Side-chain swaps in a nanobody against a Chloroflexota SRPBCC family protein

Target, an SRPBCC family protein from Chloroflexota (possibly one domain of it): MLRDIAATRLIEVFCRQEDALAVIWEIQNIEKTEVKADAVQVNKQTEHTGTYKVRGHFAGIPWHNEFAYVLHEQGFHSTEAHPPASGARIQGGFVAVATGEQSCTILHYEQYVLPQWAVPLKPLIVWYLQWSMQKELHDLRAIILERAAKDMTQSKVSAQTSTLVPKSGPPG

Starting nanobody (VHH): QVQLQESGGGLVQPGGSLRLSCAASGSTPYMLGIGWYRQPPGKQREWVATIWIKSVHHYADSVKGRFAISRDNAKNTVYLQMNDLKPEDTAVYYCNARYWLGLSWGQGTQVTVSS

Computed backbone of the complex, before any changes:
């Protein structure tokens, strides 16, 4: 579709999958990682669903929106909370997958349906999205590694006695 | 949804080779990658290799240097080339597709390495 764009970026993080998921499942962390966001307000509705409002700037232009999120065993997915009758124009999410005992791949995807007037700007928009998504992944990795380093210091004795596979599903 | 069909399993002598195929059909615009897993007799399923979008791939330590994962985008098929096979590689091999909201599994193909 000429108006449709989608991008997927990935990053390797040397951590357990459960450490990555703990950060990803905390939706409030979007405020720290999302390049285009200045403020995020999360409204939890159930253990695994809710909404969040975002206010920020896209290339200097102020914007805001509200998204519905779903937490799942590998991360989360979000979409516009109030889509037009033609369907959601914005979707995205994060997925974390173990690639070893202390190795994880995090994937970030976004999909947009452009307004017709923006179609000539599509190459520039795609470039900006890919850049912003990669920076978001780098920032997310930093948060995960910082938290994992603190946990490793506190759980040094526990690491000698527990080598369990991470449980599936987001925390309750 | 993505439907997965594995093929290429069979009986082989130690040191031999097999090439497994995982053909994906259906809509794939939401697919992030395809992985191979195996379940040895009486053991839990274990990860073998994954190929992500843009051909980024990873291997379990036990198969590095012997197995190679690749993708043919024209056929929408992922291959696992297994060389220098050992009796320890005997298992049912499964492919899975990971996509935005979950994953799909194939039915599995038996690989037997017997001396």
């Amino acid at each position: 579709m000429l108006r449709d764009i989608a991008a997927t970026r990935l990053i390797e993080v040397f951590c357990r999958q459960e450490d990555a998921l703990a950060v990803i499942w905390e939706i409030q962390n979007i405020e720290k990682t999302e390049v285009k966001a200045d403020a995020v307000q999360v409204n939890k509705q159930t253990e695994h669903t809710g909404t969040y409002k975002v206010r920020g700037h896209f290339a200097g232009i102020p914007w805001h929106n509200e998204f519905a999120y779903v937490l799942h065993e590998q991360g989360f997915h979000s979409t516009e909370a109030h889509p037009p009758a033609s369907g959601a124009r914005i979707q995205g999410g994060f997925v974390a997958v173990a690639t070893g005992e202390q190795s994880c791949t995090i994937l970030h995807y976004e999909q947009y349906v452009l307004p017709q007037w923006a179609v000539p700007l599509k190459p520039l928009i795609v470039w900006y999205l890919q850049w912003s998504m990669q920076k978001e992944l780098h920032d997310l990795r930093a948060i995960i590694l910082e938290r994992a380093a603190k946990d490793m210091t506190q759980s040094k004795v526990s690491a000698q006695t527990s080598t369990l596979v991470p449980k599936s599903g987001p925390p309750g | 949804q993505v439907q997965l069909q594995e093929s290429g399993g069979g009986l082989v002598q130690p040191g031999g080779s097999l090439r497994l195929s995982c053909a994906a059909s259906g809509s794939t615009p939401y697919m992030l990658g395809i992985g191979w897993y195996r379940q040895p007799p009486g053991k839990q399923r274990e990860w073998v290799a994954t190929i992500w979008i843009k051909s980024v791939h990873h291997y379990a330590d036990s198969v590095k240097g012997r197995f190679a994962i690749s993708r043919d985008n024209a056929k929408n098929t992922v291959y696992l080339q297994m060389n220098d096979l050992k009796p320890e590689d005997t298992a049912v091999y499964y492919c899975n597709a990971r996509y935005w909201l979950g994953l799909s599994w194939g039915q599995g193909t038996q690989v037997t390495v017997s001396s």

The site lay mostly on target strands, combining hydrophobic residues (Leu10, Val95, Val97, Leu107, Tyr109) with polar ones (Thr8, His77, Gln91, Thr99, Thr105, Gln111), beside a loop bearing His72, Glu73 and Gln74. The starting binder met it with CDR1 (Leu32), CDR2 (Trp52 to His58), CDR3 (Arg98 to Leu101) and framework Trp47. Residues are numbered sequentially along each chain, not by an antibody scheme, and every swap is in the binder. All structures and binding effects were computed from models rather than measured.

Trial 1. W100P, G102S and L103S altered CDR3. Trp100 had packed against target His77, Gln91, Tyr109 and Gln111, with a backbone hydrogen bond to Tyr109; Gly102 had no steady contact, and Leu103 grazed target Gln74. Predicted affinity was far lower than for the starting design, and no reliable pose emerged. Replacing a broad aromatic ring with backbone-constraining proline may have contributed, though the swaps were not separated.

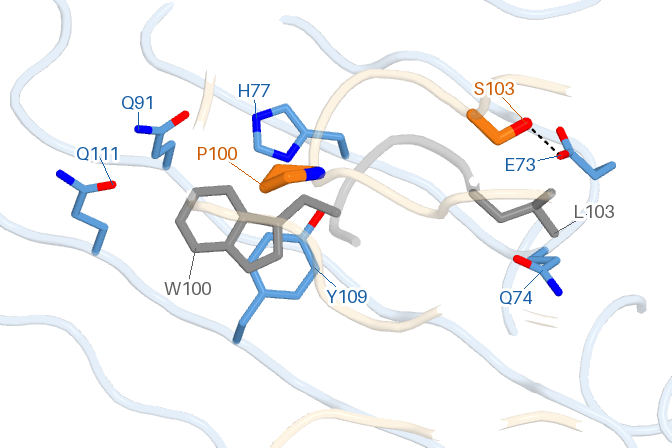
W100P and L103S near target His77, Gln74 and Tyr109, with old side chains gray, new ones orange and target residues blue. The close-ups each come from a single predicted structure, whose polar contacts are dashed; a bond that most other predictions lack is treated as absent in the text.

Trial 2. L101R put a long, positively charged side chain in CDR3, where leucine had rested on target His77. The variant was predicted to bind much more weakly and could not be placed with confidence. In this background, arginine was apparently a poor substitute for the hydrophobic contact.

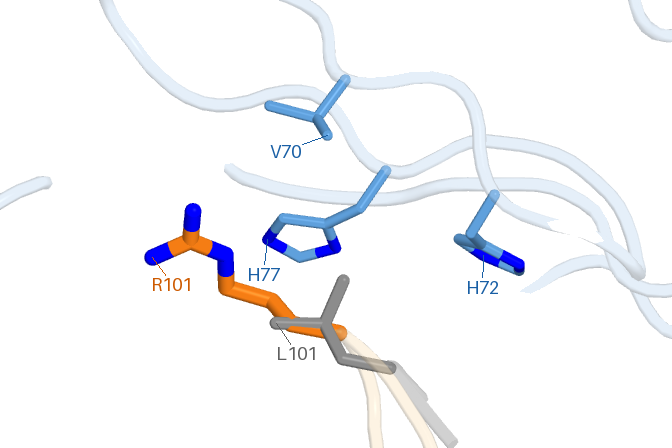
L101R with target Val70, His72 and His77.

Trial 3. G33A in CDR1 and K54D in CDR2 were combined with L101R. Gly33 had no steady contact, Lys54 lay near the like charge of target Arg9, and Leu101 touched target His77. Predicted affinity was far higher, and this became the best design so far.

The pose shifted. Ala33 made no steady contact, Asp54 brushed target Thr8 and Leu10, and Arg101 packed on His77. Binder Arg98 gained a salt bridge to target Glu73 and packing on His72, while binder His58 reached Thr105. Binder Leu32 left target Val95, Arg98 left Val97, and Trp100 lost its backbone bond to Tyr109. Since L101R alone had fared poorly, one or both of its companions made the difference, perhaps by relieving repulsion from Arg9 or stiffening CDR1.

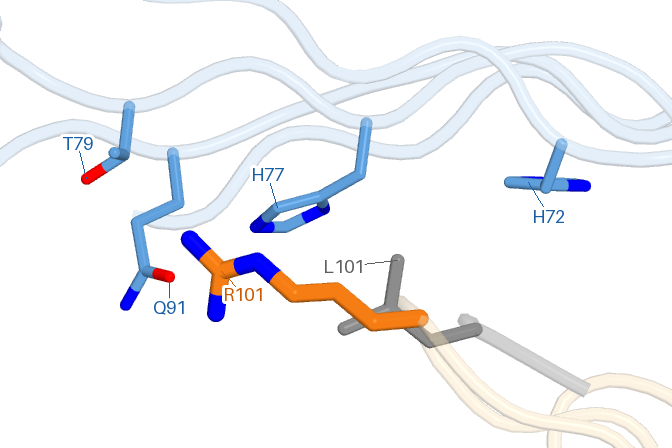
L101R with target His72, His77, Thr79 and Gln91.

Trial 4. L32M, W100F and R101T were applied to this new design. Leu32 had touched target Leu107 and Tyr109, Trp100 the patch of His77, Gln91, Tyr109 and Gln111, and Arg101 His77. The combination was predicted to impair binding severely. Each replacement kept the same partners, so the contacts do not explain the drop; the smaller side chains at 100 and 101 may have fitted less snugly.

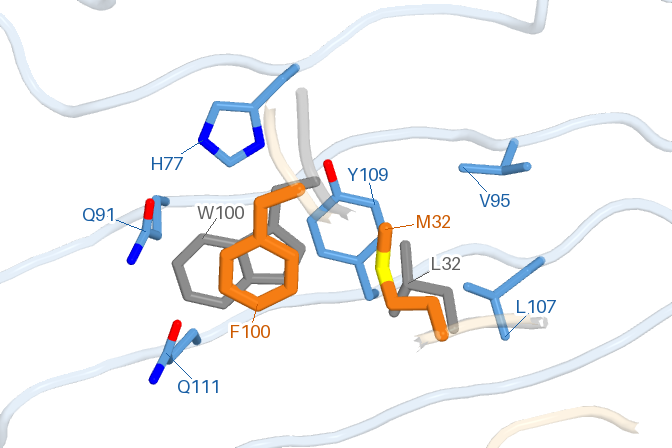
W100F and L32M with target His77, Gln91, Leu107 and Tyr109.

Trial 5. G102S changed a CDR3 glycine that had no steady contact with the target. The swap was predicted to improve binding and was carried forward into the best design so far. Ser102 made no steady contact either. Because serine allows fewer backbone conformations than glycine, it may have helped hold the loop in shape.

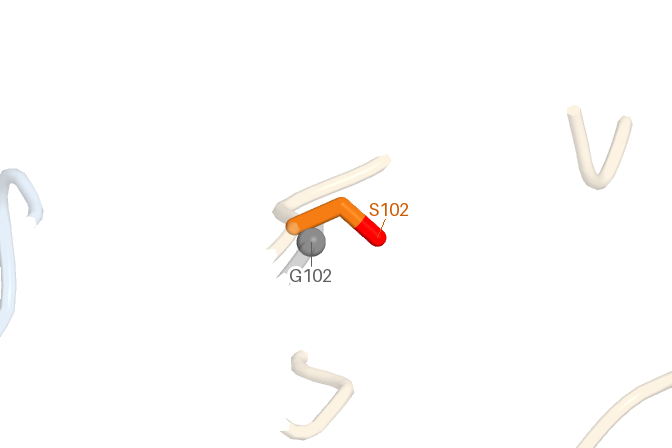
G102S, with no target residue close enough to be drawn.

Trial 6. L32A, R101G and L103T shortened side chains in CDR1 and CDR3. Leu32 had lain against target Leu107 and Tyr109, Arg101 against His77, and Leu103, in the current pose, against Glu73 and Gln74. The variant greatly underperformed the best design so far in silico and lacked a dependable pose. The combined loss of packing surface was a likely cause.

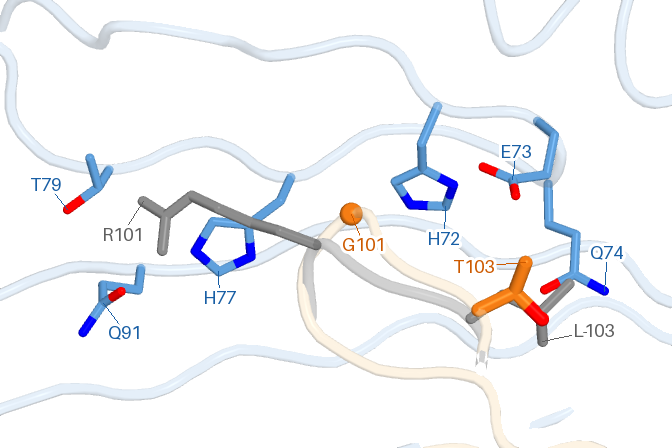
R101G and L103T laid onto the earlier design's pose, with target Glu73, Gln74 and His77.

Trial 7. D54M and V56A in CDR2 accompanied R101N. Asp54 had only skimmed target Thr8 and Leu10, Val56 had packed on Leu10, and Arg101 on His77. Much weaker binding was predicted, with no trustworthy placement on the target. Losing the negative charge at 54 or the reach of the other side chains could each have mattered.

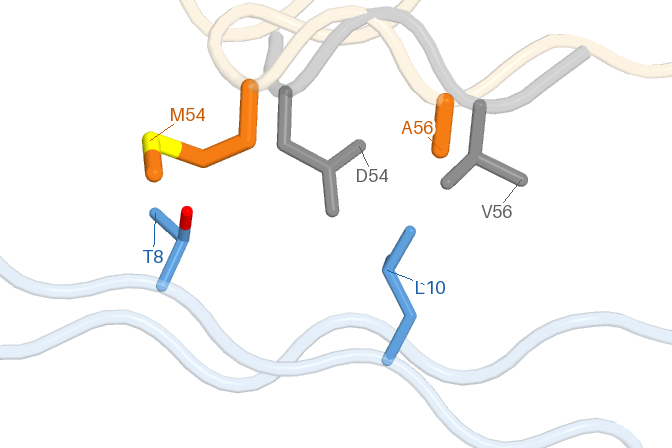
D54M and V56A with target Thr8 and Leu10.

Trial 8. L103P replaced the leucine lying against target Glu73 and Gln74. This single swap was predicted to diminish binding sharply, and the complex could not be modelled with confidence. Proline lacks leucine's reach and restricts the backbone, so it may have disturbed both the contact and the shape of CDR3.

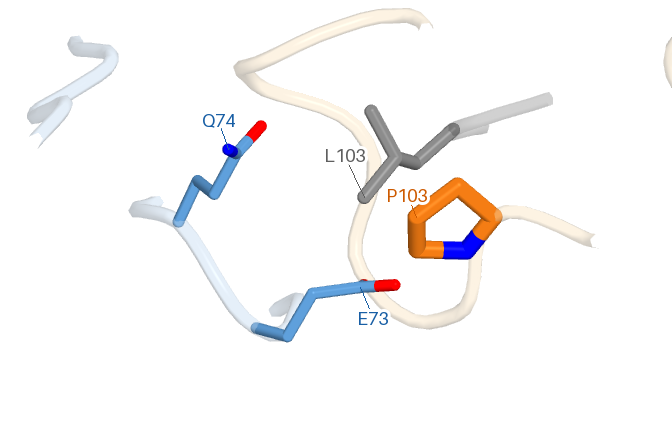
L103P laid onto the earlier design's pose, with target Glu73 and Gln74.

Trial 9. V56H introduced a larger, more polar side chain where valine had touched target Leu10. Predicted affinity was essentially unchanged, and the swap was not kept. His56 still packed on Leu10, although binder Trp47 lost contact with target Gly100. The position seemed to have room for either side chain.

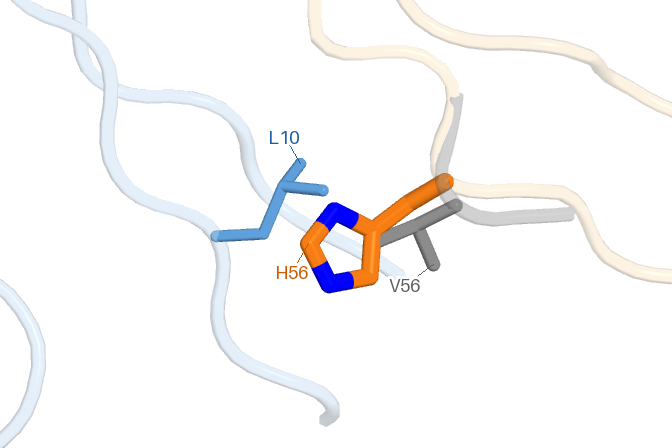
V56H with target Leu10.

Trial 10. W52I, R98L and W100T replaced large side chains in CDR2 and CDR3. Trp52 had covered target Leu10, Val97, Thr105 and Leu107. Arg98 had hydrogen-bonded to His72 and Gln74, formed the salt bridge with Glu73 and packed on Val95, while Trp100 occupied its patch around Tyr109. Predicted affinity fell steeply.

In a shifted pose, Ile52 retained only target Thr105 and Leu107, and Leu98 only Val95. Thr100 packed on Tyr109 and made backbone hydrogen bonds to it and His77. Binder Trp47 gained contacts with target Ala98, and binder Thr50 with Val97, but His58 left Thr105. The gains apparently could not offset the lost aromatic packing and polar network.

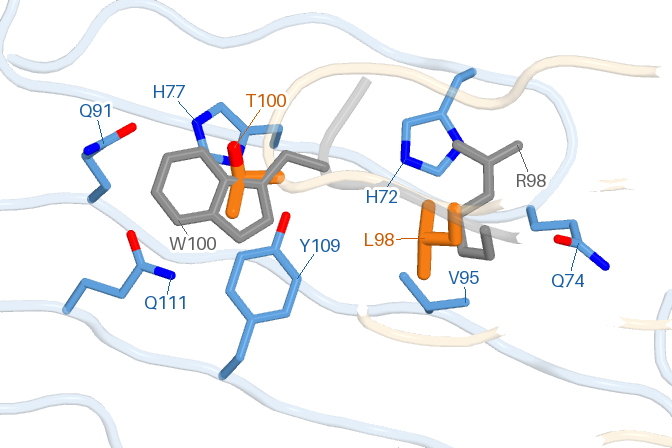
W100T and R98L with target His72, Gln74, His77, Val95 and Tyr109.

Trial 11. H58L, R98A and W100P were made together. His58 had rested on target Thr99 and Thr105, Arg98 had engaged the Glu73 loop, and Trp100 the Tyr109 patch. The variant was predicted to bind far more weakly, and its pose was uncertain. Alanine cannot form a salt bridge and proline cannot cover what tryptophan did, which may account for the result.

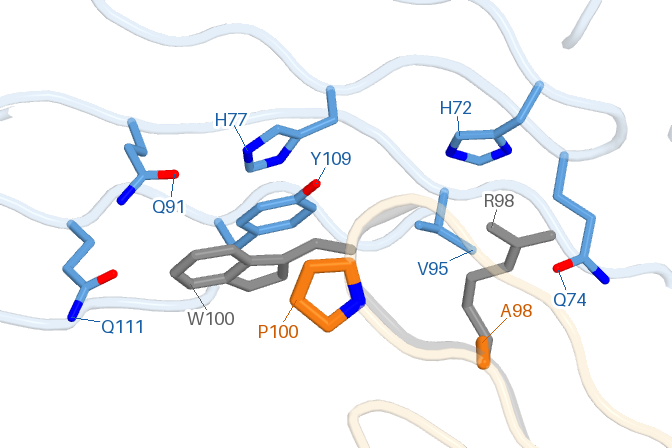
W100P and R98A laid onto the earlier design's pose, with target His72, Gln74, His77 and Tyr109.

Trial 12. L32F, W52L and W100T changed a residue in each CDR. Leu32 had met target Leu107 and Tyr109, and the tryptophans had covered the Val97 and Tyr109 patches. In silico, the variant underperformed by a wide margin. Phe32 kept leucine's partners, but Leu52 touched only target Thr105, and Thr100 only Tyr109, through packing and a backbone hydrogen bond. Binder Ala33 gained target Val97, while Ile53, Val56 and His58 lost Thr8, Leu10 and Thr105, respectively. Without the tryptophans, CDR2 appeared to lose much of its hold.

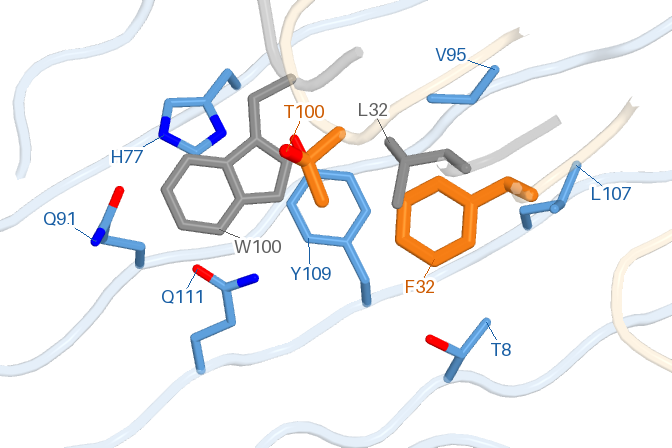
W100T and L32F with target His77, Gln91, Leu107 and Tyr109.

Trial 13. T50I in CDR2 joined R101N and L103Y. Thr50 had lightly touched target Val97 and Thr99, Arg101 had packed on His77, and Leu103 on Glu73 and Gln74. A large drop in affinity was predicted. Ile50 packed on Val97 and Asn101 on His77, but Tyr103 only grazed Glu73. Binder Trp100 gained target Ala6 and backbone bonds to His77 and Tyr109, whereas binder Trp47 left target Gly100 and Arg98 lost its salt bridge and its packing on Gln74. The loosened grip on the target loop may have outweighed the gains.

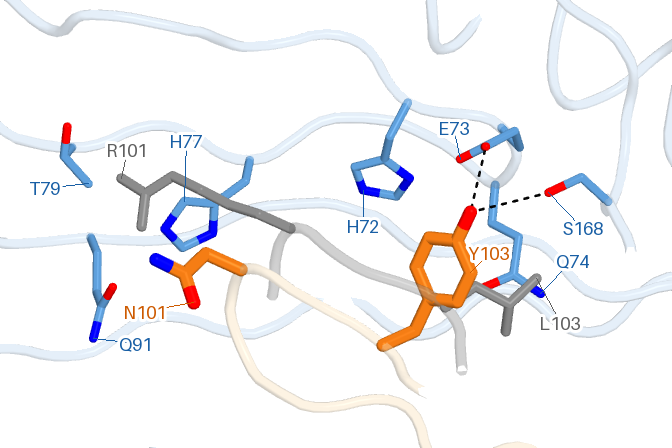
R101N and L103Y with target His72, Glu73, Gln74 and His77.

Trial 14. L103N placed a polar side chain of similar size where leucine had contacted target Glu73 and Gln74. The swap was predicted to impair binding heavily, leaving no credible pose. Although these target residues are polar, leucine may have suited them by packing against their hydrocarbon portions.

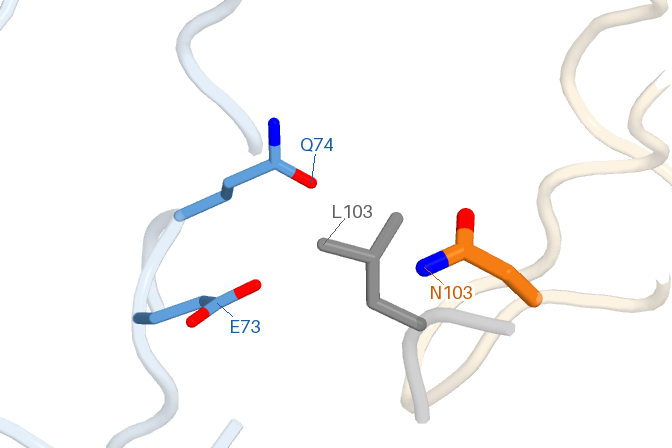
L103N with target Glu73 and Gln74.

Trial 15. I53F, W100M and L103E replaced residues that had touched target Thr8, the Tyr109 patch and the Glu73 loop, respectively. Predicted affinity was much lower, and no pose was well supported. Glu103 could have been repelled by target Glu73, and methionine lacks tryptophan's flat face, but no swap was isolated.

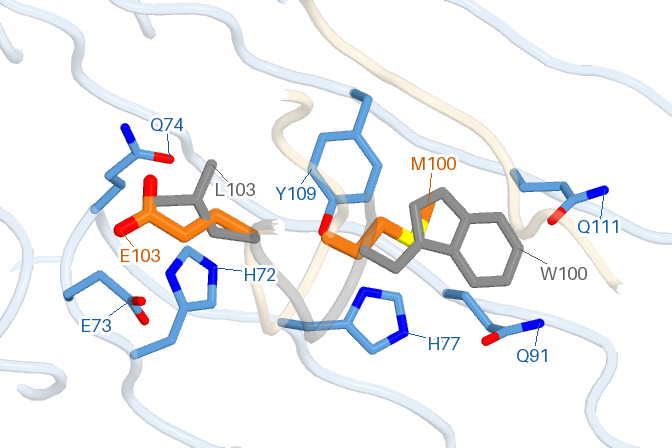
W100M and L103E laid onto the earlier design's pose, with target Glu73, Gln74, His77 and Tyr109.

Trial 16. L103Y was tested alone, putting an aromatic ring in place of the leucine on target Glu73 and Gln74. It was predicted to diminish binding greatly, and the binder's position became uncertain. With the proline and asparagine results, this suggested that the position depended on leucine's shape as well as its hydrophobicity.

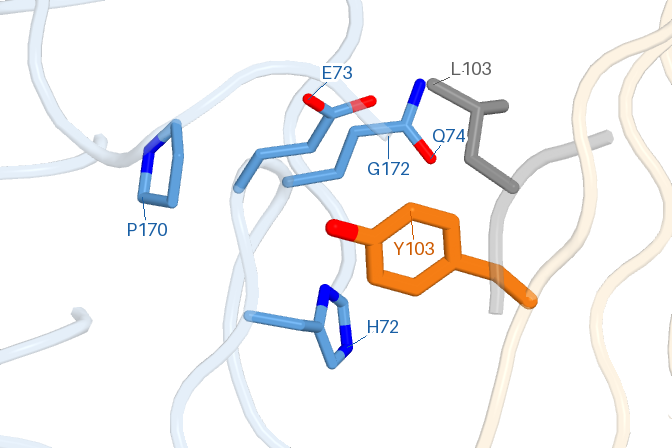
L103Y with target His72, Glu73 and Gln74.

Trial 17. D54Q, R98S and W100R were combined. Asp54 had brushed target Thr8 and Leu10, Arg98 had bonded to the Glu73 loop, and Trp100 had covered the Tyr109 patch. The variant was predicted to bind much more weakly and gave no convincing pose. Serine was probably too short to reach the loop, and arginine a poor match for tryptophan's packing.

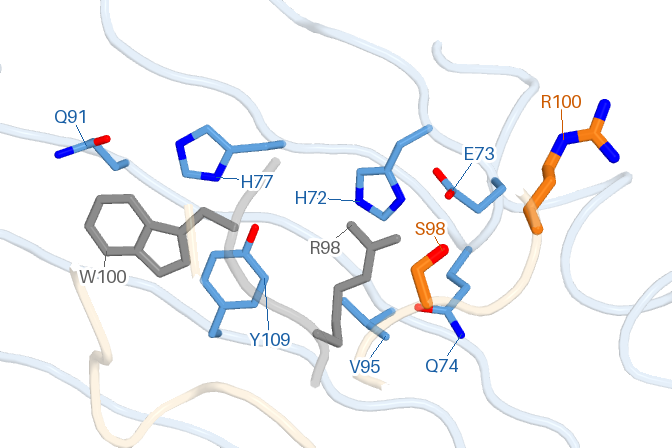
R98S and W100R laid onto the earlier design's pose, with target His72, Glu73, Gln74 and Tyr109.

The best design overall came from trial 5 and carried G33A, K54D, L101R and G102S. It was predicted to bind far more tightly than the start, with a confidently modelled interface.

Final nanobody: QVQLQESGGGLVQPGGSLRLSCAASGSTPYMLAIGWYRQPPGKQREWVATIWIDSVHHYADSVKGRFAISRDNAKNTVYLQMNDLKPEDTAVYYCNARYWRSLSWGQGTQVTVSS

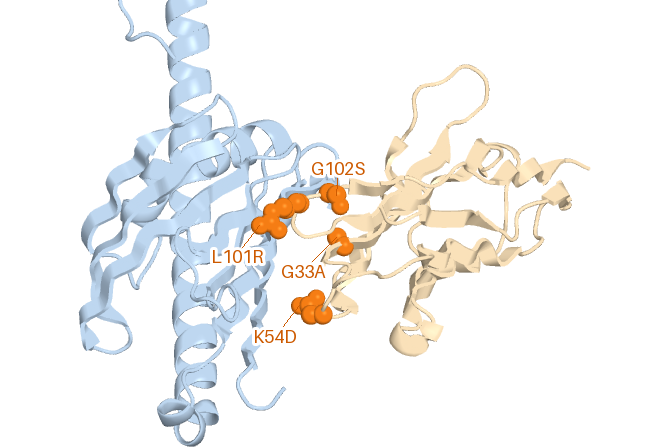
The final complex, with the target pale blue, the binder pale orange and side chains that differ from the start as orange spheres.

For this target, the predictions favored broad aromatic packing on the strands: binder Trp52 over target Leu10, Val97, Thr105 and Leu107, and Trp100 over His77, Gln91, Tyr109 and Gln111. At the target loop, they favored a long, positive Arg98 bonding to His72, Glu73 and Gln74. Every variant replacing one of these residues was predicted to bind far more weakly, though always with other swaps present. Evidence was most direct for binder Leu103, where proline, asparagine and tyrosine were each disfavored alone.

Binder Leu32, Trp47, Ile53 and His58 supplied further packing, and position 56 accepted valine or histidine against target Leu10. Serine was preferred to glycine at 102 despite making no steady contact. Arg101 on target His77 was favored only in company with Ala33 and Asp54. The predictions thus argued against shrinking the tryptophans, stripping the charge from position 98 or replacing Leu103 and, more tentatively, against a positive charge near target Arg9.